The target was a DUF2399 domain-containing protein from Streptomyces, possibly a single domain of it.

Target sequence: MVLGQPSAAAHTLLRHLHEDGARLLYHGDFDWGGLRIATVLLRSVPWHPWRYTATDYRAVAAANPSLPPLTGTPTEAPWDPALAPALTELGVRVEEETVLDLLLADLA

Starting minibinder sequence: SPLLLEILIVRIIDDDDDDDLEVLTLYVLDDGGNVIIVTLRVNDKDNEVKITDVSASGNASNADDVRLINRVRRAIRRVARRIREDA

Structure prediction before any mutation:
Amino acid sequence: MVLGQPSAAAHTLLRHLHEDGARLLYHGDFDWGGLRIATVLLRSVPWHPWRYTATDYRAVAAANPSLPPLTGTPTEAPWDPALAPALTELGVRVEEETVLDLLLADLA
Amino acid sequence: SPLLLEILIVRIIDDDDDDDLEVLTLYVLDDGGNVIIVTLRVNDKDNEVKITDVSASGNASNADDVRLINRVRRAIRRVARRIREDA
């Protein structure tokens, strides 16, 4: 297991919840590590993006002018082929904490 | 019976001296529009899943909140037990 990847126990937990009838919605970091984590999780647990597309990334980046630079080795996002190109173009990372209020508002 | 229609997964990795520890926050949405917030600690070394907090957010009454929280606690504990037994 690579540092920053969800553990086997976490994968199994989420898989069991899905088998029990949960519909999983997922939002991870908008950075290359976050895309890898989400991709690995998708291979073992069906989930749907929750504000986790290229359109969502661009909107957050436009609203937040002081985001830290994106670093690391690029990867693809199988749930949205436009996402990796958007990350490369804008070159900033967005942690999920930056968008937490938006995510929670969806639940209200 | 199933608890929910949707779960949001927001993950925070806690990088302490024991690198196997993870913290997960789950937002559990039931079919009545209630949101239960569950915080879990997951220890991959021994396959332990521990519920560290369960609270309600939304329109549920205090009595409804308690019943829903207890149902969610039981469901998560069942899954946690299955994970330990698989190890």
């Amino acid at each position: 297991m690579v540092l920053g990847q969800p553990s086997a126990a976490a994968h199994t937990l989420l898989r069991h919840l899905h088998e029990d009838g949960a519909r999983l919605l997922y939002h991870g970091d908008f950075d290359w590590g976050g895309l890898r984590i989400a991709t690995v999780l998708l291979r073992s647990v069906p989930w749907h993006p929750w504000r986790y597309t290229a359109t969502d990334y661009r909107a957050v980046a436009a609203a937040n002018p002081s985001l830290p630079p994106l670093t690391g080795t690029p990867t693809e996002a199988p749930w949205d082929p436009a996402l990796a190109p958007a990350l490369t173009e804008l070159g900033v990372r967005v942690e999920e904490e930056t968008v937490l209020d938006l995510l929670l508002a969806d639940l209200a | 019976s199933p608890l929910l229609l949707e779960i949001l997964i927001v993950r925070i990795i806690d990088d302490d001296d024991d690198d196997d520890l993870e913290v997960l926050t789950l937002y559990v949405l039931d079919d009545g529009g209630n949101v239960i917030i569950v915080t879990l600690r997951v220890n991959d070394k021994d396959n332990e899943v521990k519920i560290t907090d369960v609270s309600a957010s939304g329109n549920a009454s205090n009595a409804d909140d308690v019943r829903l929280i207890n149902r969610v606690r039981r469901a998560i504990r069942r899954v946690a037990r299955r994970i330990r037994e698989d190890a």

All structures and outcomes here were computed, and none was checked by experiment.

The first variant changed the binder's leucine 4 to arginine, glutamate 6 to threonine and arginine 11 to methionine. On the target, Leu4 had grazed Gly21, Glu6 had formed a salt bridge with Arg23, and Arg11 had touched Pro6 and hydrogen-bonded to the Gly4 backbone. Predicted binding was much stronger, and this became the parent. Thr6 lay against target Leu25, Met11 kept the Pro6 contact, and binder Ile9 gained a backbone hydrogen bond to target His27. Longer strand pairing may have outweighed the lost polar contacts, though no edit could be credited alone.

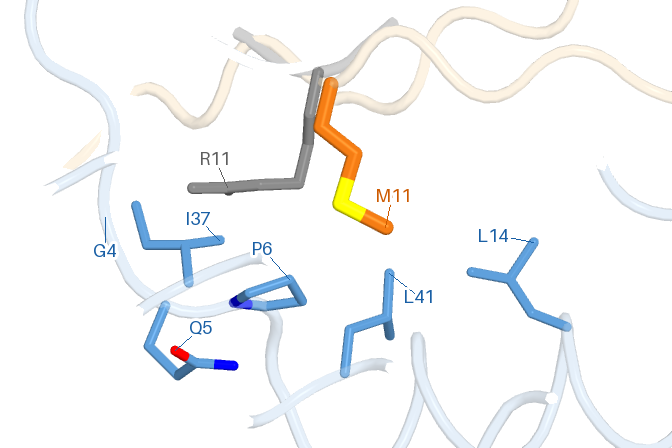
Arginine 11 to methionine near target Gly4 and Pro6, with the old side chain gray, the new one orange and target residues blue. In every panel, a dashed line is a polar contact in that particular model; the text follows the consensus of the predictions, so the two can differ.

Next, binder leucine 3 went to phenylalanine and alanine 75 to valine. Leu3 had touched target Asp20 and Gly21, with a backbone hydrogen bond to Asp20, while Ala75 had skimmed target Leu17. The variant ranked worse. Phe3 found no lasting contact and Val75 added little, suggesting that a loop anchor had gone unreplaced.

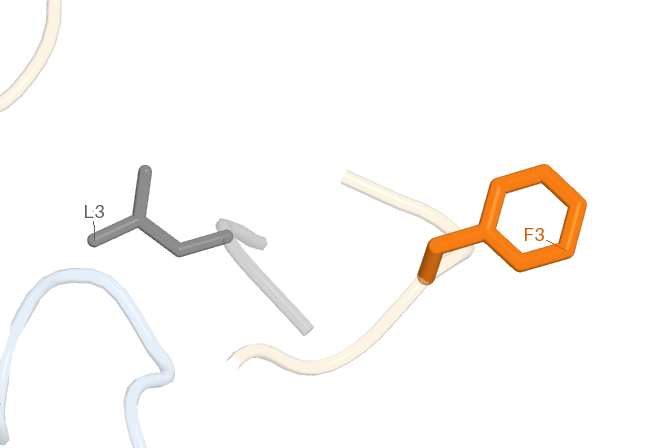
Leucine 3 to phenylalanine, with the old binder overlaid on the new pose and no target residue near enough to draw.

Isoleucine 7 to threonine and leucine 8 to threonine altered the binder's first strand. Ile7 had rested on target Leu17, Ala22 and Leu24, and Leu8 on target Leu25, Tyr26 and Trp50. The pair was predicted to be very damaging. Thr7 lost Leu17, Ala22 and a backbone bond to Leu25, while Thr8 traded Tyr26 for Leu107. Small polar side chains probably suited these greasy surfaces poorly.

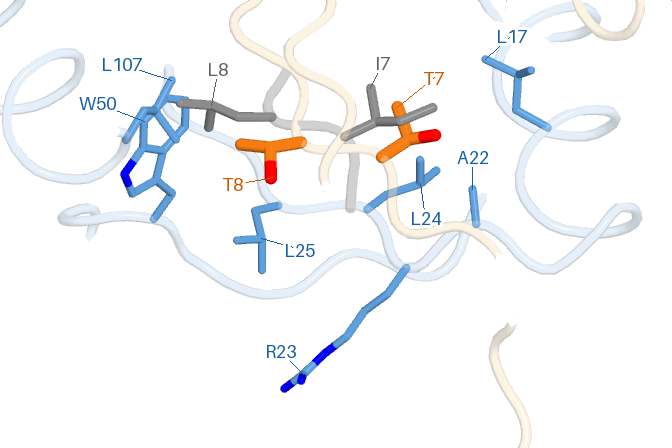
Isoleucine 7 and leucine 8, each to threonine, near target Leu17, Leu24, Leu25 and Trp50.

Another variant combined binder threonine 6 to aspartate, leucine 8 to phenylalanine and leucine 24 to tryptophan. Thr6 had touched target Leu25, Leu8 the patch around Trp50, and Leu24 target Ala10. Predicted binding was weaker. Asp6 formed a salt bridge with target Arg23, Trp24 added target Pro6 and Leu14, and Phe8 swapped Tyr26 for Leu107. Binder Asp44 lost its hydrogen bond to target Ala9, so the bulky rings may have disturbed the fit.

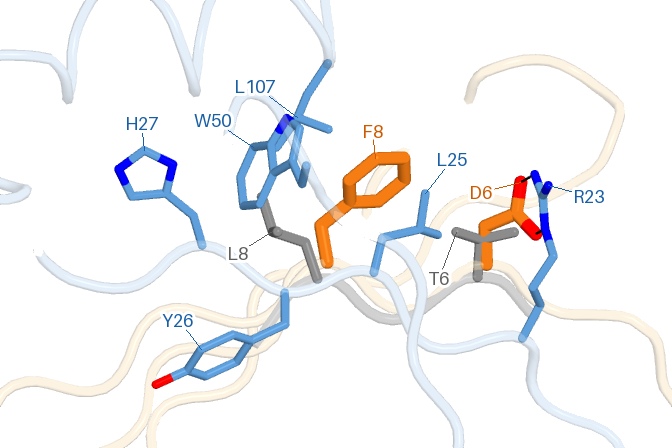
Leucine 8 to phenylalanine and threonine 6 to aspartate, near target Arg23, Leu25 and Trp50.

Binder valine 10 to threonine, isoleucine 12 to phenylalanine and leucine 24 to asparagine came together. The old residues had, respectively, brushed target His27, brushed Glu96 and rested on Ala10. This ranked far worse. The binder could not be placed reliably, so no contacts were available to explain why.

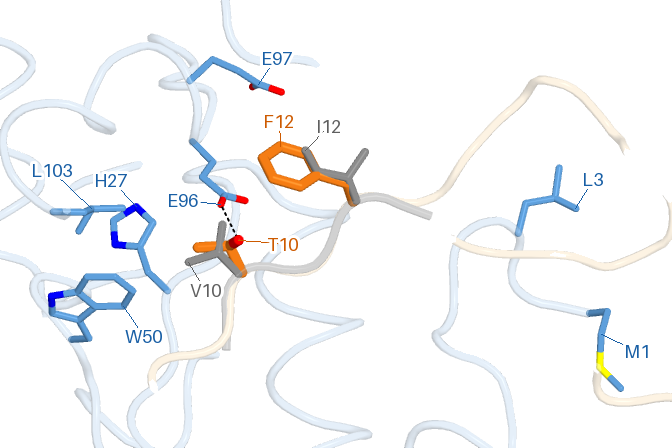
Valine 10 to threonine and isoleucine 12 to phenylalanine, near target His27, Trp50 and Glu96.

Binder aspartate 15, which had no regular target partner, went to glutamate, and alanine 75, just within reach of target Leu17, went to proline. The edits were predicted to be damaging. Neither new residue held a contact, and binder Leu24 left target Ala10. Proline, which cannot donate a backbone hydrogen bond, may have strained the binder's helix.

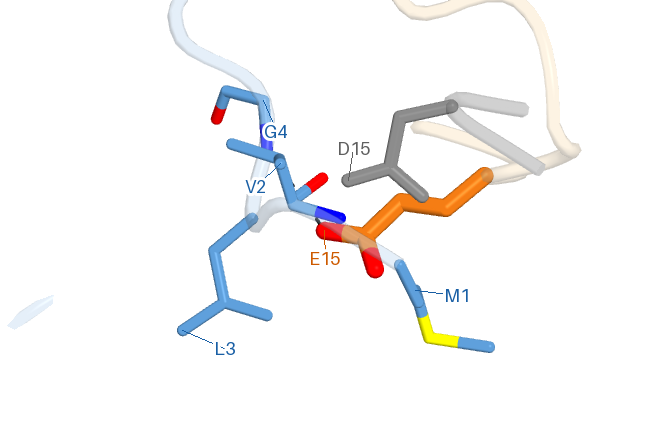
Aspartate 15 to glutamate, near target Met1, Val2, Leu3 and Gly4.

Valine 42 to serine and arginine 78 to leucine replaced binder residues that had touched target Ala9 and formed a salt bridge with Asp20, respectively. Predicted binding came out weaker. Ser42 hydrogen-bonded to target Ser7, but Leu78 engaged nothing. The new bond apparently did not repay the lost packing and charge pair.

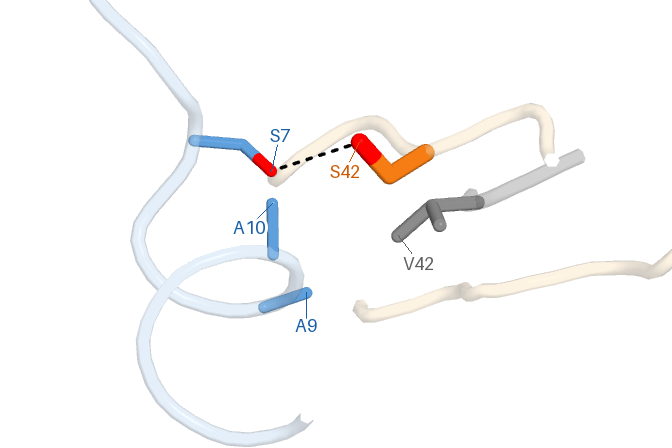
Valine 42 to serine, near target Ser7, Ala9 and Ala10.

The next edits were binder isoleucine 7 to valine, isoleucine 13 to glutamate and leucine 24 to phenylalanine. Ile7 had occupied the target's Leu17 patch, Ile13 had touched Gly4, and Leu24 had met Ala10. The variant ranked much worse. Val7 lost target Leu17, Leu24 and the backbone bond to Leu25, Glu13 only grazed the target, and Phe24 gained nothing. Valine was perhaps too short for that patch.

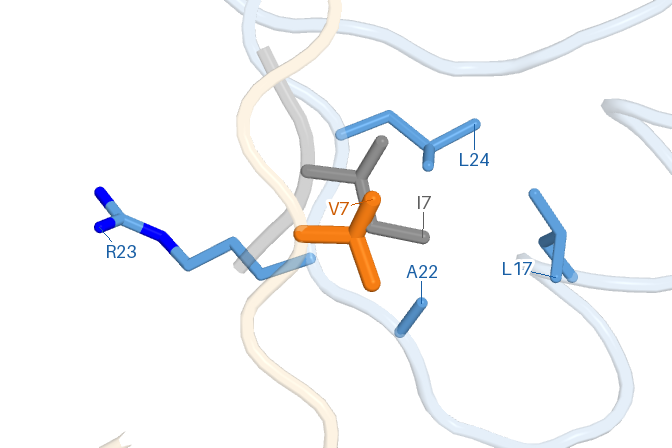
Isoleucine 7 to valine, near target Leu17, Ala22, Arg23 and Leu24.

Binder valine 10 went to isoleucine and leucine 26 to valine, where the parent had only skimmed target His27 and Leu14. Predicted binding was far weaker. Ile10 reached target Glu96 and Leu103, Val26 lost touch, and binder Leu24 left target Ala10. These modest shifts did not explain so large a drop.

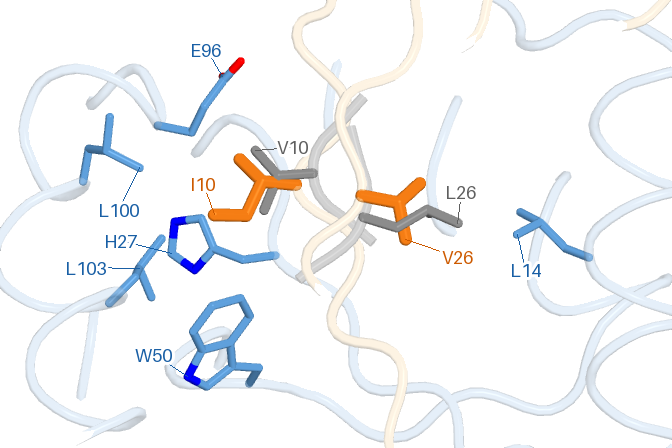
Valine 10 to isoleucine and leucine 26 to valine, near target Leu14, His27, Glu96 and Leu103.

Leucine 5 to glutamine, isoleucine 9 to leucine and leucine 24 to asparagine followed in the binder. Leu5 had made a backbone bond to target Arg23. Ile9 had lain on target Leu14, Leu24 and Tyr26 and paired with the Leu25 and His27 backbones, while binder Leu24 had touched Ala10. The combination was predicted to be severely damaging. No dependable bound structure emerged, as in the earlier variant with Asn24, which cast suspicion on that edit without isolating it.

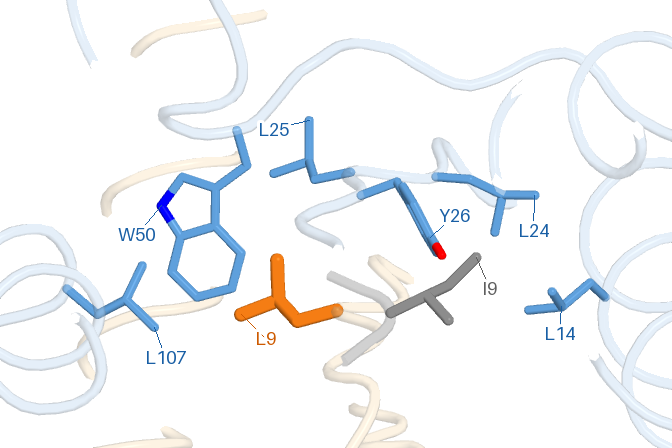
Isoleucine 9 to leucine, near target Leu14, Leu24, Leu25 and Tyr26.

Binder leucine 5 to isoleucine, isoleucine 13 to leucine and valine 79 to alanine were then combined. On the target, Leu5 had paired with Arg23, Ile13 had touched Gly4, and Val79 had met Leu13, His16 and Leu17. The edits were predicted to be tolerated, ranking about level, and the parent stayed. Ile5 added target Ala22, Leu13 kept target Gly4, and Ala79 retained only His16. Gains and losses may have cancelled.

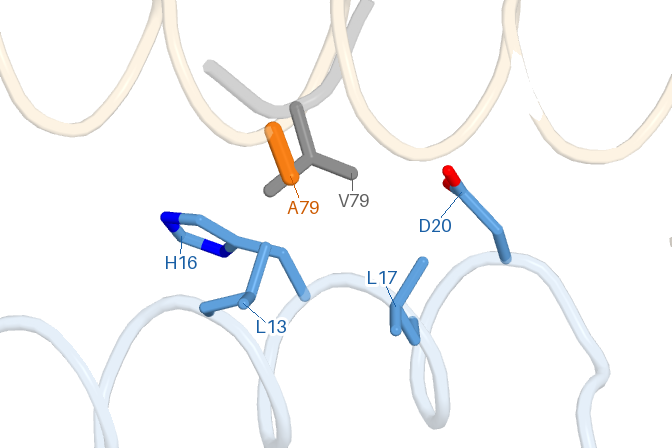
Valine 79 to alanine, near target Leu13, His16 and Leu17.

A further variant took binder threonine 6 to glutamine, isoleucine 13 to serine and leucine 24 to isoleucine. These had touched target Leu25, Gly4 and Ala10, respectively. It ranked far worse. Ile24 kept Ala10, but Gln6 and Ser13 had no persistent partners, so lost packing was a plausible cause.

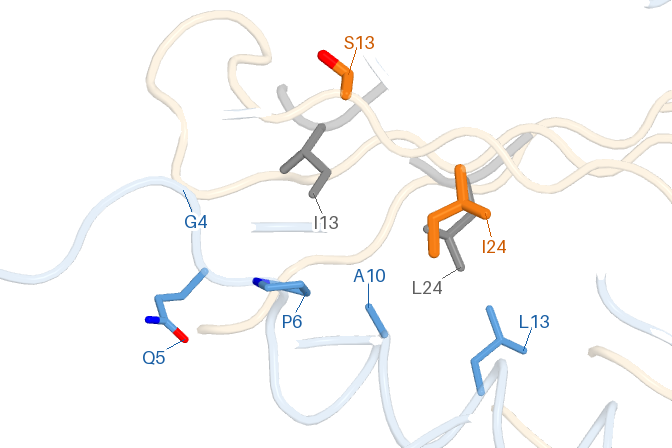
Leucine 24 to isoleucine and isoleucine 13 to serine, near target Gly4, Pro6 and Ala10.

Binder isoleucine 13 to leucine was paired with isoleucine 83 to valine. Ile13 had met target Gly4, and Ile83 target Thr12 and Leu13. Predicted binding was weaker. Val83 kept both partners, binder Leu13 left Gly4, and binder Ile9 lost its bond to target His27. Since the edit at 13 had been tolerated in other company, the shorter Val83 was the likelier suspect.

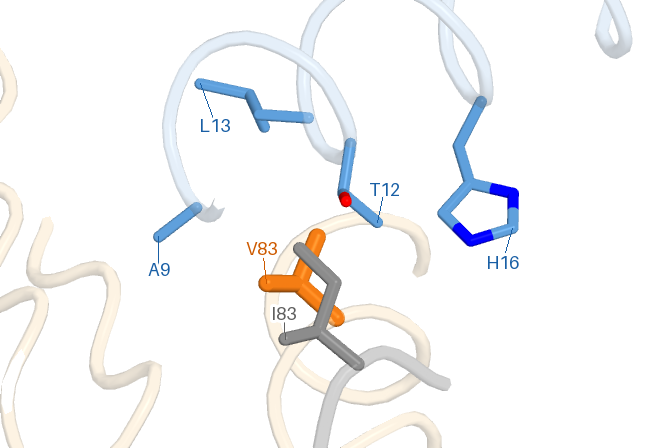
Isoleucine 83 to valine, near target Thr12, Leu13 and His16.

Next came binder isoleucine 9 to methionine and aspartate 86 to glutamate. Ile9 had paired with the target strand beside Leu14, Leu24 and Tyr26, while Asp86 had grazed target His16. The variant ranked worse. Glu86 stayed peripheral, and Met9 kept Leu14 and Tyr26 but lost Leu24 and its backbone bonds. Flexible methionine probably held the strand less well than beta-branched isoleucine.

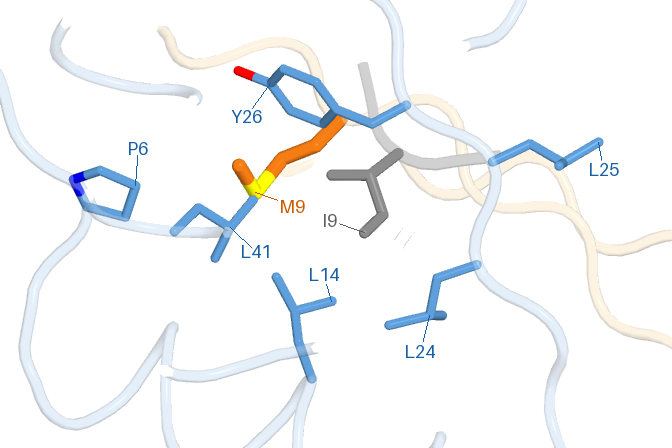
Isoleucine 9 to methionine, near target Leu14, Leu24 and Tyr26.

Binder isoleucine 9 to methionine recurred with aspartate 44 to histidine. Ile9 had been paired with the target strand, and Asp44 had touched target Ser7 and hydrogen-bonded to the Ala9 backbone. Predicted binding was much weaker. Met9 merely brushed target Leu25 and Trp50, and His44 lost the hydrogen bond. Aspartate likely suited the exposed backbone amides at the start of that target helix.

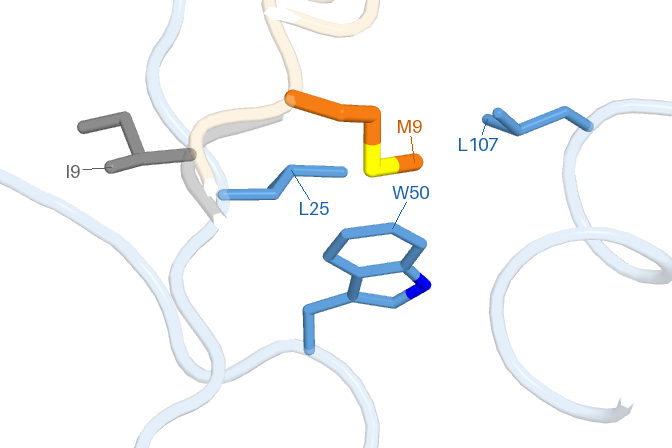
Isoleucine 9 to methionine near target Leu25, Trp50 and Leu107, with the old binder overlaid on the new pose.

Binder proline 2 and isoleucine 7 each went to aspartate. Pro2 had skimmed target Asp20 and Gly21, and Ile7 had filled the Leu17 patch. This was predicted to be highly damaging. The binder shifted, with Asp7 forming a salt bridge to target Arg23 and binder Leu8 taking over target Leu17 and Ala22. The strand seemingly slipped to avoid burying a charge.

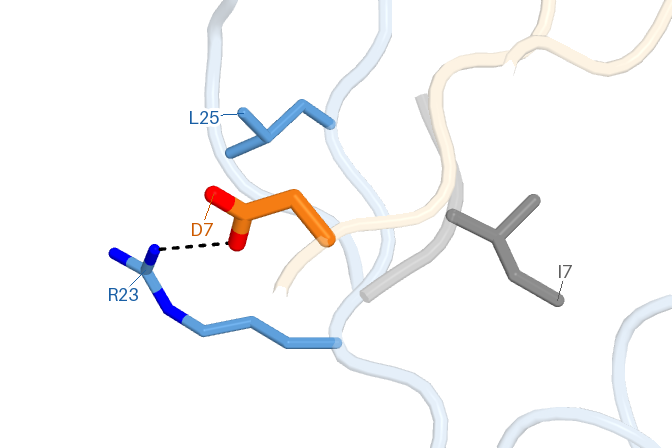
Isoleucine 7 to aspartate near target Arg23 and Leu25, with the old binder overlaid on the new pose.

Binder leucine 8 to valine came with valine 79 to isoleucine. Leu8 had touched target Leu25, Tyr26 and Trp50, and Val79 target Leu13, His16 and Leu17. The variant ranked better and became the parent. Ile79 kept the same partners, Val8 exchanged Tyr26 for Leu103, and binder Val10 and Tyr27 reached target Val99. Compact, strand-favoring valine may have let the sheet settle closer, although Ile79 could also have contributed.

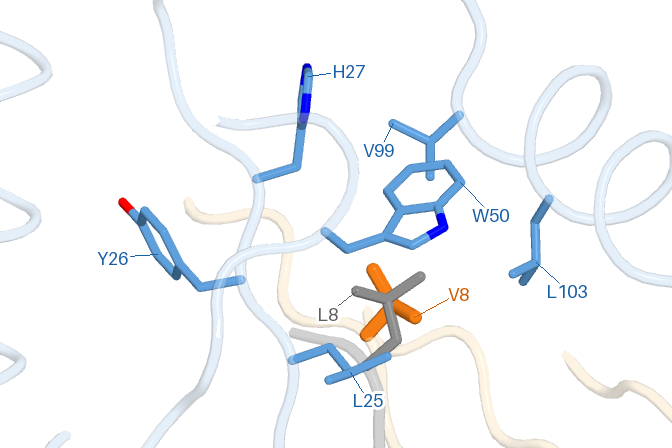
Leucine 8 to valine, near target Leu25, Trp50, Val99 and Leu103.

In that parent, isoleucine 13 went to leucine and glutamate 22 to threonine. Ile13 had touched target Gly4, while Glu22 had lain against Pro6 and hydrogen-bonded to Ser7. The pair was predicted to be advantageous and was carried forward. Thr22 preserved those contacts and added target Ala10. Binder Leu13 lost contact, but Ile12 reached target Pro6 and Tyr26. Threonine probably helped by offering both a hydroxyl and a methyl group, though it was not tried alone.

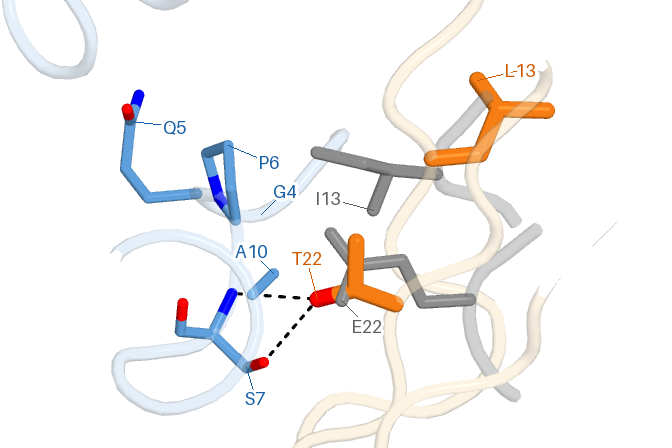
Glutamate 22 to threonine and isoleucine 13 to leucine, near target Gly4, Pro6, Ser7 and Ala10.

Binder isoleucine 9 to histidine, aspartate 17 to threonine and aspartate 44 to leucine followed. Ile9 had anchored the strand at target Leu14, Leu24 and Tyr26, Asp17 had no stable partner, and Asp44 had hydrogen-bonded to the target's Ala8 and Ala9 backbones. Predicted binding was far weaker. The binder moved, leaving His9 against target Glu96, Leu44 against Ala9 and Thr17 unengaged. Losing both a hydrophobic anchor and a polar one was the likely cause.

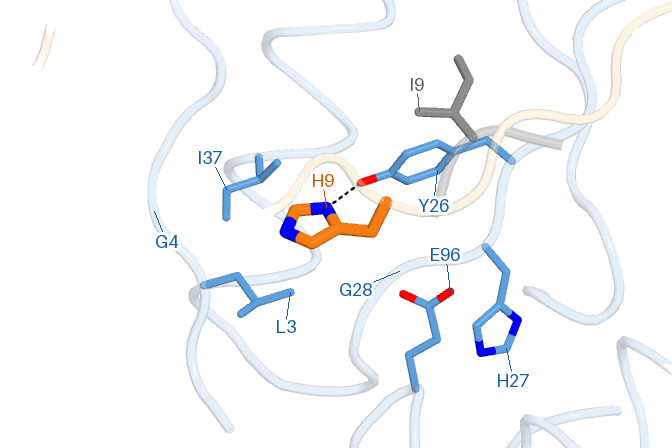
Isoleucine 9 to histidine near target Tyr26, His27 and Glu96, with the old binder overlaid on the new pose.

The best design was the variant that introduced Thr22, which carried Arg4, Thr6, Val8, Met11, Leu13, Thr22 and Ile79. It ranked far better than the start, with a confidently predicted interface.

Final sequence: SPLRLTIVIVMILDDDDDDDLTVLTLYVLDDGGNVIIVTLRVNDKDNEVKITDVSASGNASNADDVRLINRVRRAIRRIARRIREDA

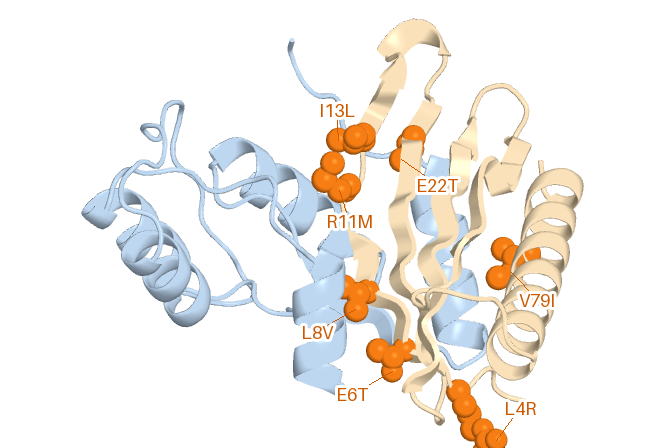
The final complex, with the target pale blue, the binder pale orange and side chains that differ from the start as orange spheres.

Overall, the predictions favored a binder strand paired with the target's backbone from Arg23 to His27. Isoleucines at binder positions 7 and 9 covered the hydrophobic surface around target Leu14, Leu17 and Leu24. On the strand's other face, compact Thr6 and Val8 met target Leu25, and Val8 also reached Trp50 and Leu103. Binder Tyr27 and Leu29 extended the packing along the target helix from Val99 to Leu107.

Around that core, the favored design kept leucine at binder positions 3 and 24, used Thr22 and Asp44 for hydrogen bonds to target Ser7 through Ala9, and set Ile79 and Ile83 against target Leu13. Binder Arg78 and Arg82 complemented target Asp20. Although edits always came in groups, the predictions argued against replacing binder Ile7, Ile9, Leu24 or Asp44, above all with polar or charged side chains at the hydrophobic positions, and against giving up packing to gain a salt bridge with target Arg23.